An isoleucine near the N terminus of the target, an HPr domain-containing protein from Fictibacillus, lies among several hydrophobic side chains of the starting binder, a 126-residue nanobody. The site around it is mostly strand, with a stretch rich in serine. Nothing here comes from an assay: every structure and every effect on binding is a model's prediction.

Target sequence: MKNISSRSYSANGKITAAKAMSILKTAHKYKNKVFISREGMTLPAQQLASLVSFFLTLKEGESFLVIAEGRDADAFLDHLHHQFQ

Starting binder: QVQLQESGGGLVQAGGSLRLSCAASGSTSSIVIMGWYRQAPGKEREFVAGILRNGFPIYADSVKGRFTISRDNAKNTVYLQMNSLKPEDTAVYYCAVNALPEPRPGSTVVPSKNYWGQGTQVTVSS

Predicted starting complex, target first:
Amino acid sequence: MKNISSRSYSANGKITAAKAMSILKTAHKYKNKVFISREGMTLPAQQLASLVSFFLTLKEGESFLVIAEGRDADAFLDHLHHQFQ
Amino acid sequence: QVQLQESGGGLVQAGGSLRLSCAASGSTSSIVIMGWYRQAPGKEREFVAGILRNGFPIYADSVKGRFTISRDNAKNTVYLQMNSLKPEDTAVYYCAVNALPEPRPGSTVVPSKNYWGQGTQVTVSS
């Protein structure tokens, strides 16, 4: 089923370029459109530079939302869970 | 809990337009995405369009350019303007919201949950 789903995360450490790349590769593998959102700012997770910039400006403990649209959006979000622990 | 009330479905000729509305009530502060799914006879239910609280729209590829989603946050209402309708758009359209439930103590991850309306029939004749 093509659906839309989301997860809220709290920043609990530095997100690296490797983690941003993993988000892009995982999104491609699951054929999902992925968006990342925080207070007042939403962008598609399509370009590494944009993702890295998003995470580099994220404050410790700040909440952000990962949104996935496509087939198996929940499976994508479950897989991504390990990337942010 | 979130309650959803849809309206605006009906019968229209190909090339025509319809506007769907869905009002949300209850625990609406937890809603992250408001939107629409559809299910045609013999097919699985599929996402059509959604809109974030800040107004950022997300569209399925099959409707991009023809459908426009919008929301009125003061009324907790989402609208789907459907233009250039085709017989292939014939389906039951479901209002849906994606909401974040209360986090459990000690959790840094909050998975979202979907709530569904009862559906409204849209029929596009050739």

Numbering runs sequentially along each chain, without an antibody scheme. The isoleucine is target I4, met by the binder's I33, F47 and I58, while CDR3 runs alongside target S6 to S10. Each candidate is compared with the parent sequence, the best design so far.

Q: Does V32L in CDR1 give the binder better predicted affinity than the parent sequence has?

A: No, far poorer. V32 rests against target L65, and with leucine the model cannot place the binder reliably. The spot may have room only for a short side chain.

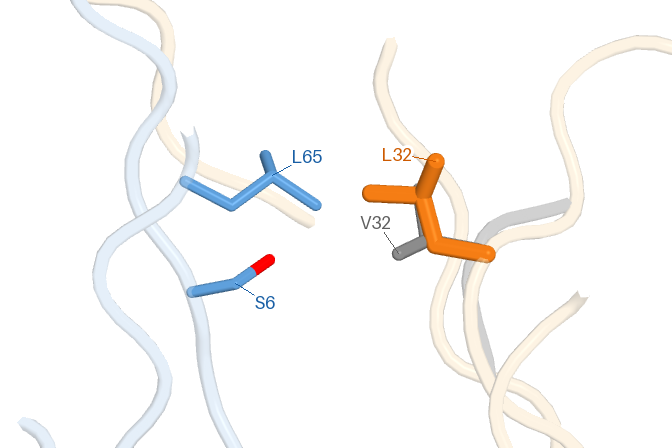
V32L near target S6 and L65, with the old side chain in gray, the new one in orange and target residues in blue. Each close-up shows one of several predicted models, with close polar atoms joined by dashes; the text counts only contacts that most of the models share.

Q: Thinking about V110L in CDR3. Worth it?

A: Not for binding; little change is expected. Leucine keeps the backbone hydrogen bond to target S8 and adds side-chain contact there. Binder Y37 gains a hydrogen bond to target N3, while binder I33 loses target I67. The main chain probably does the work at 110, and valine stays.

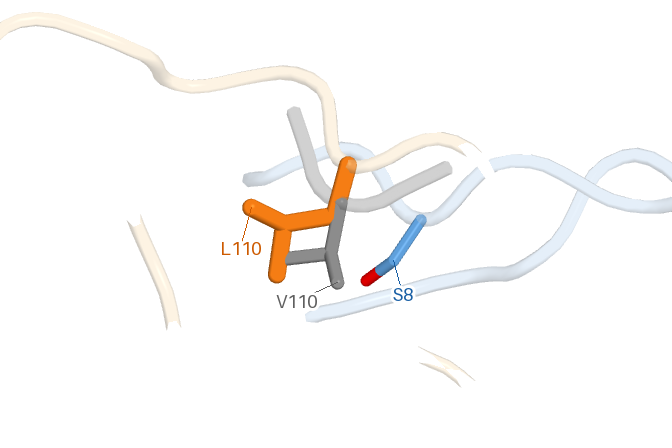
V110L beside target S8.

Q: If the parent sequence acquires N98F and L100K in CDR3, which way does predicted binding move?

A: Sharply downward. N98 hydrogen-bonds to target S6 and L100 leans on target S8, but the candidate has no dependable placement. Either the bulky ring or the new charge could be responsible.

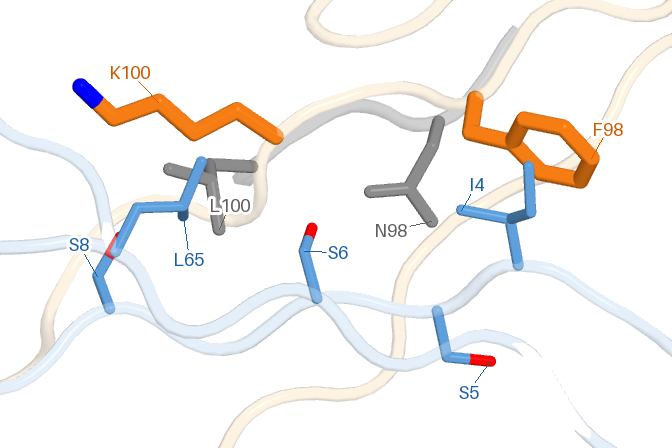
N98F and L100K with target I4, S5, S6, S8 and L65.

Q: Is the binder predicted to bind better with N98R?

A: Yes, better. In place of asparagine's hydrogen bond to target S6, the longer arginine lies along target I4 and S5, hydrogen-bonding to the I4 backbone and to S5. Binder Y37 also gains a hydrogen bond to target N3, and binder E44 settles against target M1. The extra reach probably helps. N98R joins the parent sequence.

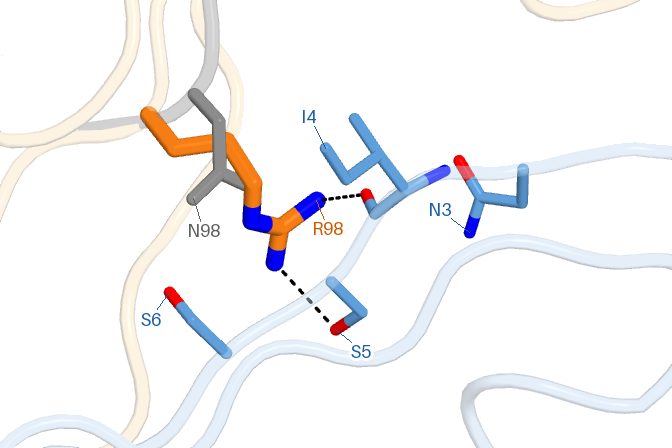
N98R along target N3, I4, S5 and S6.

Q: Is I33L in CDR1, together with F56G in CDR2, positive, negative or null for predicted affinity?

A: Strongly negative. I33 covers target I4 and I67, and F56 covers target F35 and T42. The candidate yields no trustworthy complex. Reshaping one hydrophobic contact while deleting a ring plausibly undermines this patch, though their effects cannot be separated.

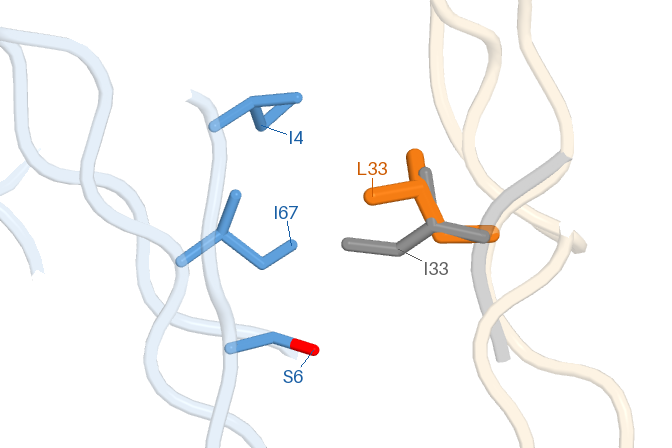
I33L, one of the two replacements, near target I4, S6 and I67.

Q: How does T108I in CDR3 affect the computed favourability of binding?

A: It drops steeply. Threonine's backbone hydrogen bond with target S10 disappears, and isoleucine only grazes target S8, Y9, S10 and N12. Binder V32 also loses target L65, and binder E44 no longer rests against target M1. A larger nonpolar group may disturb the strand pairing.

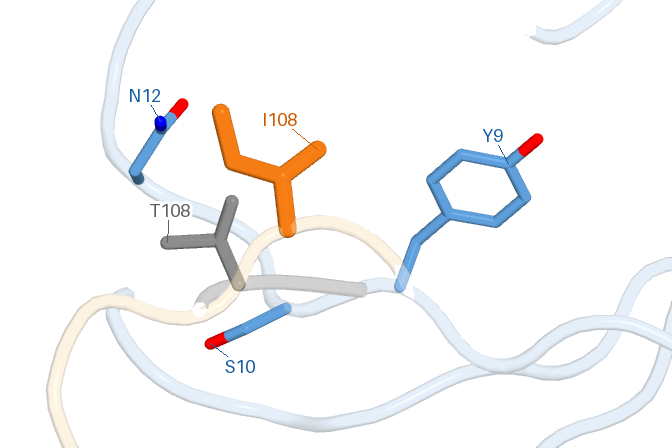
T108I near target Y9, S10 and N12.

Q: Does I58G in CDR2 give better predicted affinity than the parent sequence has?

A: No, much poorer. I58 nestles among target I4, F35 and E69, and with glycine no convincing binding arrangement emerges. Removing the side chain presumably leaves a hole and loosens the backbone.

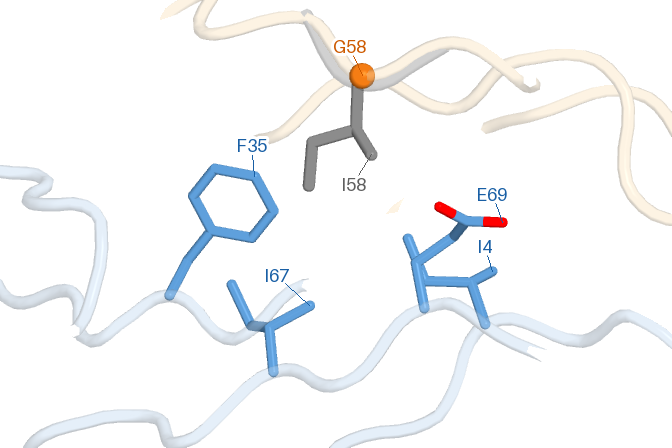
I58G laid onto the earlier design's pose, with target I4, F35, I67 and E69.

Q: Is it worth making R98N and S112I in CDR3?

A: Probably not; binding is predicted to fall a long way. The pair removes arginine's reach to target I4 and S5 and the hydroxyl of S112, a residue hydrogen-bonded to target S6. The binder's position becomes uncertain. Asparagine gives a defined complex in the starting design, so suspicion falls on S112I, although it is not tested alone.

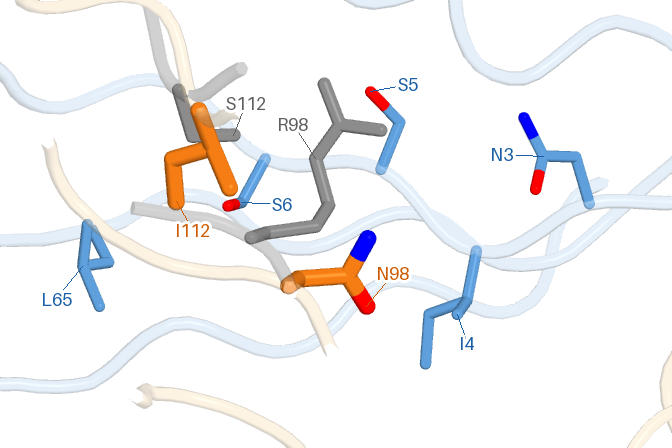
R98N and S112I with target N3, I4, S5, S6 and L65.

Q: Suppose the parent sequence acquires T108Y. Where does predicted binding go?

A: Far downward. Tyrosine lies against target Y9 and S10, but the backbone hydrogen bond with S10 is gone. As with isoleucine, side-chain contact seems a poor substitute for strand pairing.

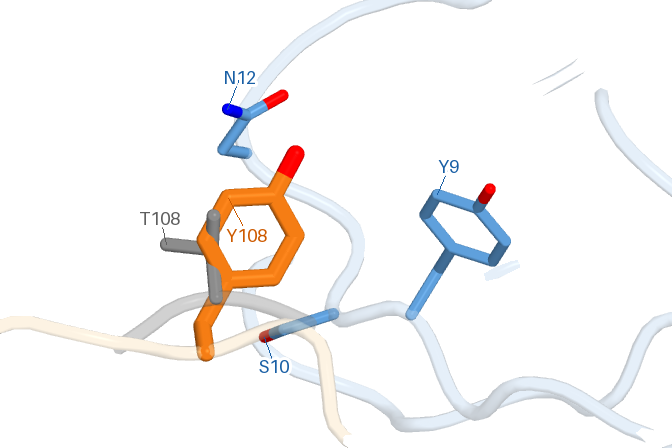
T108Y near target Y9, S10 and N12.

Q: Does the modelled binder bind better with I33S and T108V?

A: No, much worse, and no reliable complex forms. Serine withdraws hydrophobic cover from target I4 and I67, while valine swaps a hydroxyl for a methyl beside target S10. Either could account for the loss.

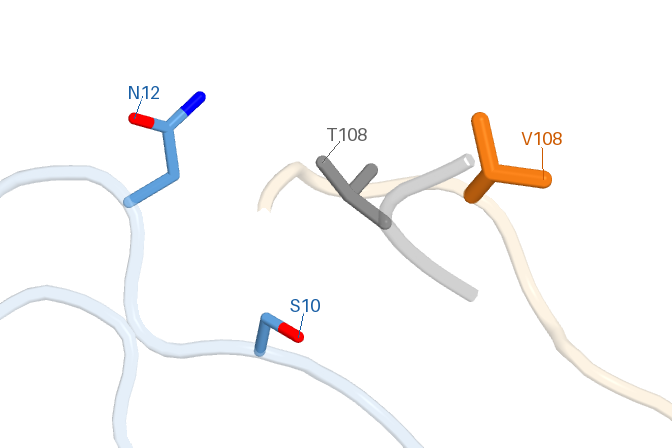
T108V, one of the two replacements, near target S10 and N12.

Q: Do V32P and I58P together rate as positive, negative or null for affinity?

A: Heavily negative, by prediction. The parent residues touch target L65 and the target's I4, F35 and E69 cluster, respectively, but the candidate cannot be placed with confidence. Proline restricts the backbone and removes its amide hydrogen, which could distort either loop.

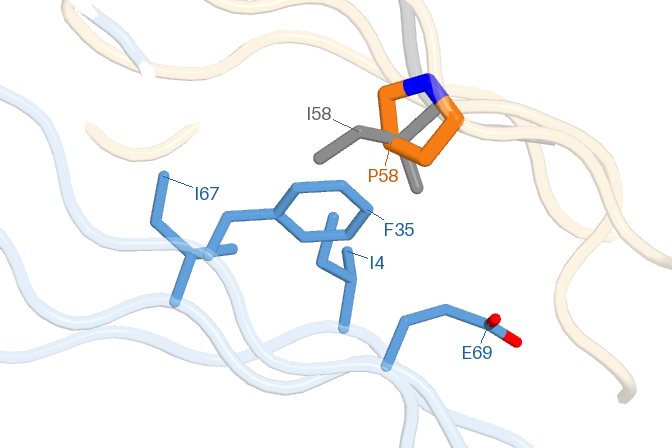
I58P laid onto the earlier design's pose, with target I4, F35, I67 and E69.

Q: What does I58L do to the computed favourability of binding?

A: It lowers it greatly. Leucine is the same size as isoleucine, yet the model finds no settled fit to replace the one against target I4, F35 and E69. Where the side chain branches appears to matter.

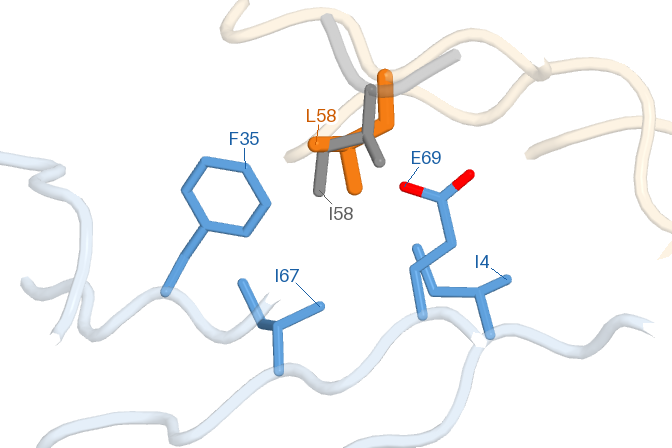
I58L among target I4, F35, I67 and E69.

Q: Does T108S give better predicted affinity than the parent sequence has?

A: No, poorer, though the loss is smaller than with isoleucine or tyrosine. Serine keeps the backbone hydrogen bond with target S10, so the contacts do not explain the drop. Threonine's branch may help hold the chain extended.

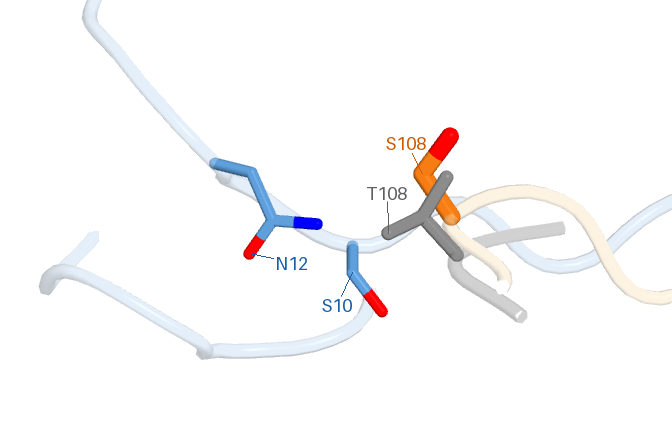
T108S near target S10 and N12.

Q: Considering L52V and N54T in CDR2. Worth it?

A: Probably, yes; a gain in binding is predicted. Valine gives up leucine's contact with target T42 but keeps target I67. Threonine preserves asparagine's hydrogen bond to T42 and also tucks against target G40 and M41. The two compact side chains may seat the loop more closely. Neither can be credited alone, and both enter the parent sequence.

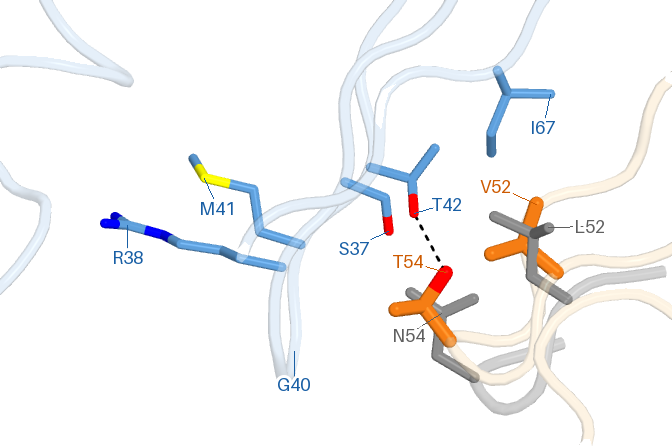
L52V and N54T with target S37, R38, G40, M41, T42 and I67.

Q: If the parent sequence acquires N114Q in CDR3, which way does predicted binding move?

A: Upward, most likely. Asparagine has no lasting target contact, and the longer glutamine just brushes target I4. Binder K64 also comes near target K33, a pairing of like charges, so the contacts offer little explanation for the gain. N114Q is carried forward.

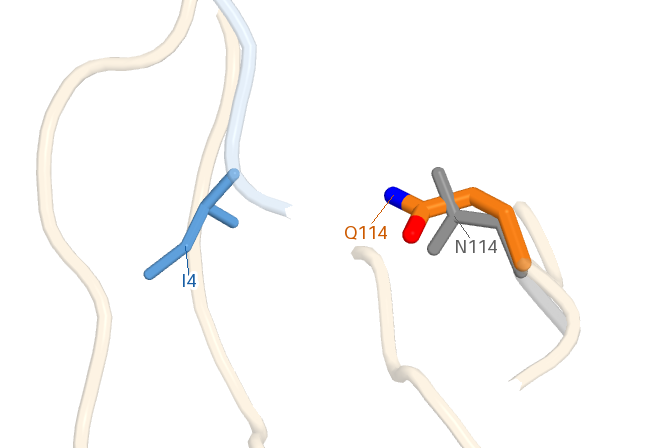
N114Q near target I4.

Q: Is the binder expected to bind better with V109L in CDR3?

A: No, far worse. Valine fits against target R7, Y9 and H81. Leucine touches target S8 and Y9 instead, losing R7 and the helix residue H81. Its longer, differently branched shape seems ill suited to this niche.

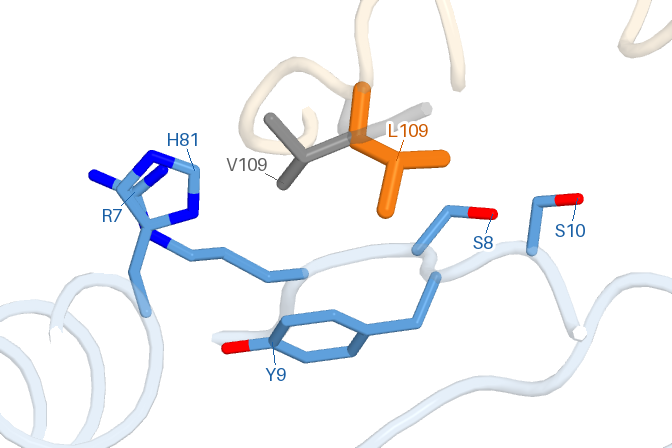
V109L with target R7, S8, Y9, S10 and H81.

Q: On the current parent sequence, is I58L positive, negative or null for predicted affinity?

A: Strongly negative. This time there is a complex to inspect: leucine keeps target I4 and F35 but misses E69. Binder F56 loses target P44, and binder Y59 loses its backbone hydrogen bond to target K33. Isoleucine may therefore position its neighbours as well as fill space.

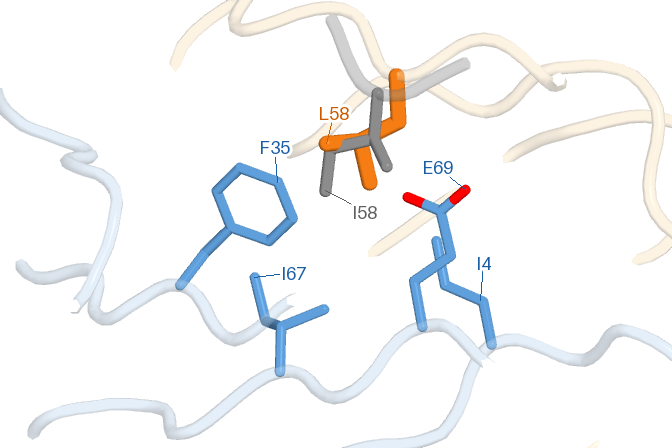
I58L on the updated parent sequence, among target I4, F35, I67 and E69.

Q: How is the computed favourability of binding affected by R98L?

A: It is essentially unaffected. Leucine lies against target I4 and S5 without arginine's hydrogen bonds, and binder Y37 loses its hydrogen bond to target N3. Covering this stretch may count for more than carrying a charge. Arginine stays.

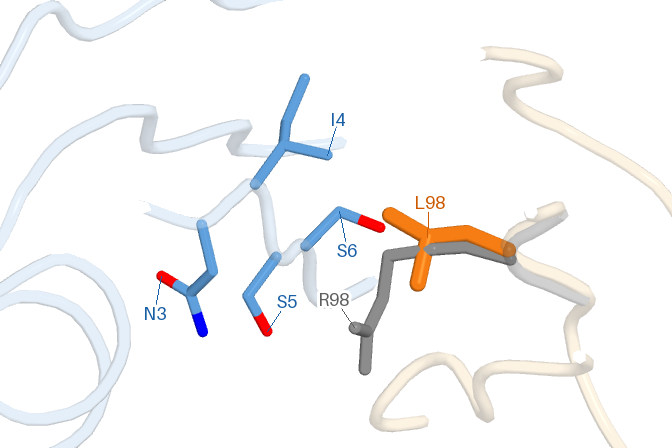
R98L along target N3, I4, S5 and S6.

Q: Does V109I give better predicted affinity than the parent sequence has?

A: No, poorer. Isoleucine retains target Y9 and H81 but loses R7. Binder R98 also loses its hydrogen bond to target S5, while binder K64 moves away from target K33. Keeping valine's branch seems to soften the loss seen with leucine, but one extra carbon may still be too much.

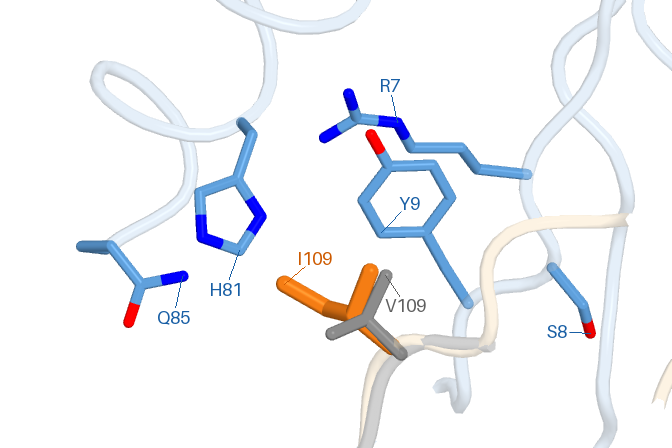
V109I with target R7, S8, Y9, H81 and Q85.

The best design carries L52V, N54T, N98R and N114Q. It is predicted to bind far better than the starting binder, with a confidently modelled interface.

Final binder: QVQLQESGGGLVQAGGSLRLSCAASGSTSSIVIMGWYRQAPGKEREFVAGIVRTGFPIYADSVKGRFTISRDNAKNTVYLQMNSLKPEDTAVYYCAVRALPEPRPGSTVVPSKQYWGQGTQVTVSS

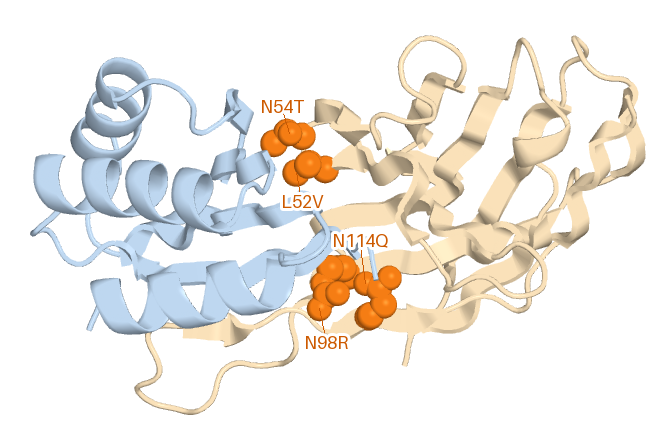
The final complex, with the target in pale blue, the binder in pale orange and side chains that differ from the start as orange spheres.

The predictions favour a binder that covers target I4, F35, L65 and I67 with closely fitted hydrophobic side chains. That means isoleucine at binder 58 and valine at 32, with I33 and F56 also retained, although those two are changed only in pairs. Compact V52 and T54 together suit target I67 and the G40 to T42 stretch. Binder Y37 and F47 hold the target's N-terminal segment, and binder E44 and D61 form salt bridges with target R71 and K33, though none of these is varied.

Along the serine-rich strand, the predictions favour backbone pairing from binder 108, 110 and 112 to target S10, S8 and S6. Threonine does best at 108, serine is retained at 112, and 110 accepts valine or leucine. Valine best suits 109, against target R7, Y9 and H81. Position 98 benefits from reaching target I4 and S5, whether with arginine or leucine, and glutamine is preferred to asparagine at 114 for unclear reasons.

The changes to avoid are added bulk at binder 108 or 109, loss of the side chain at 58, and leucine at 32, 58 or 109. On this surface, even a swap between similar hydrophobic residues can carry a large predicted cost.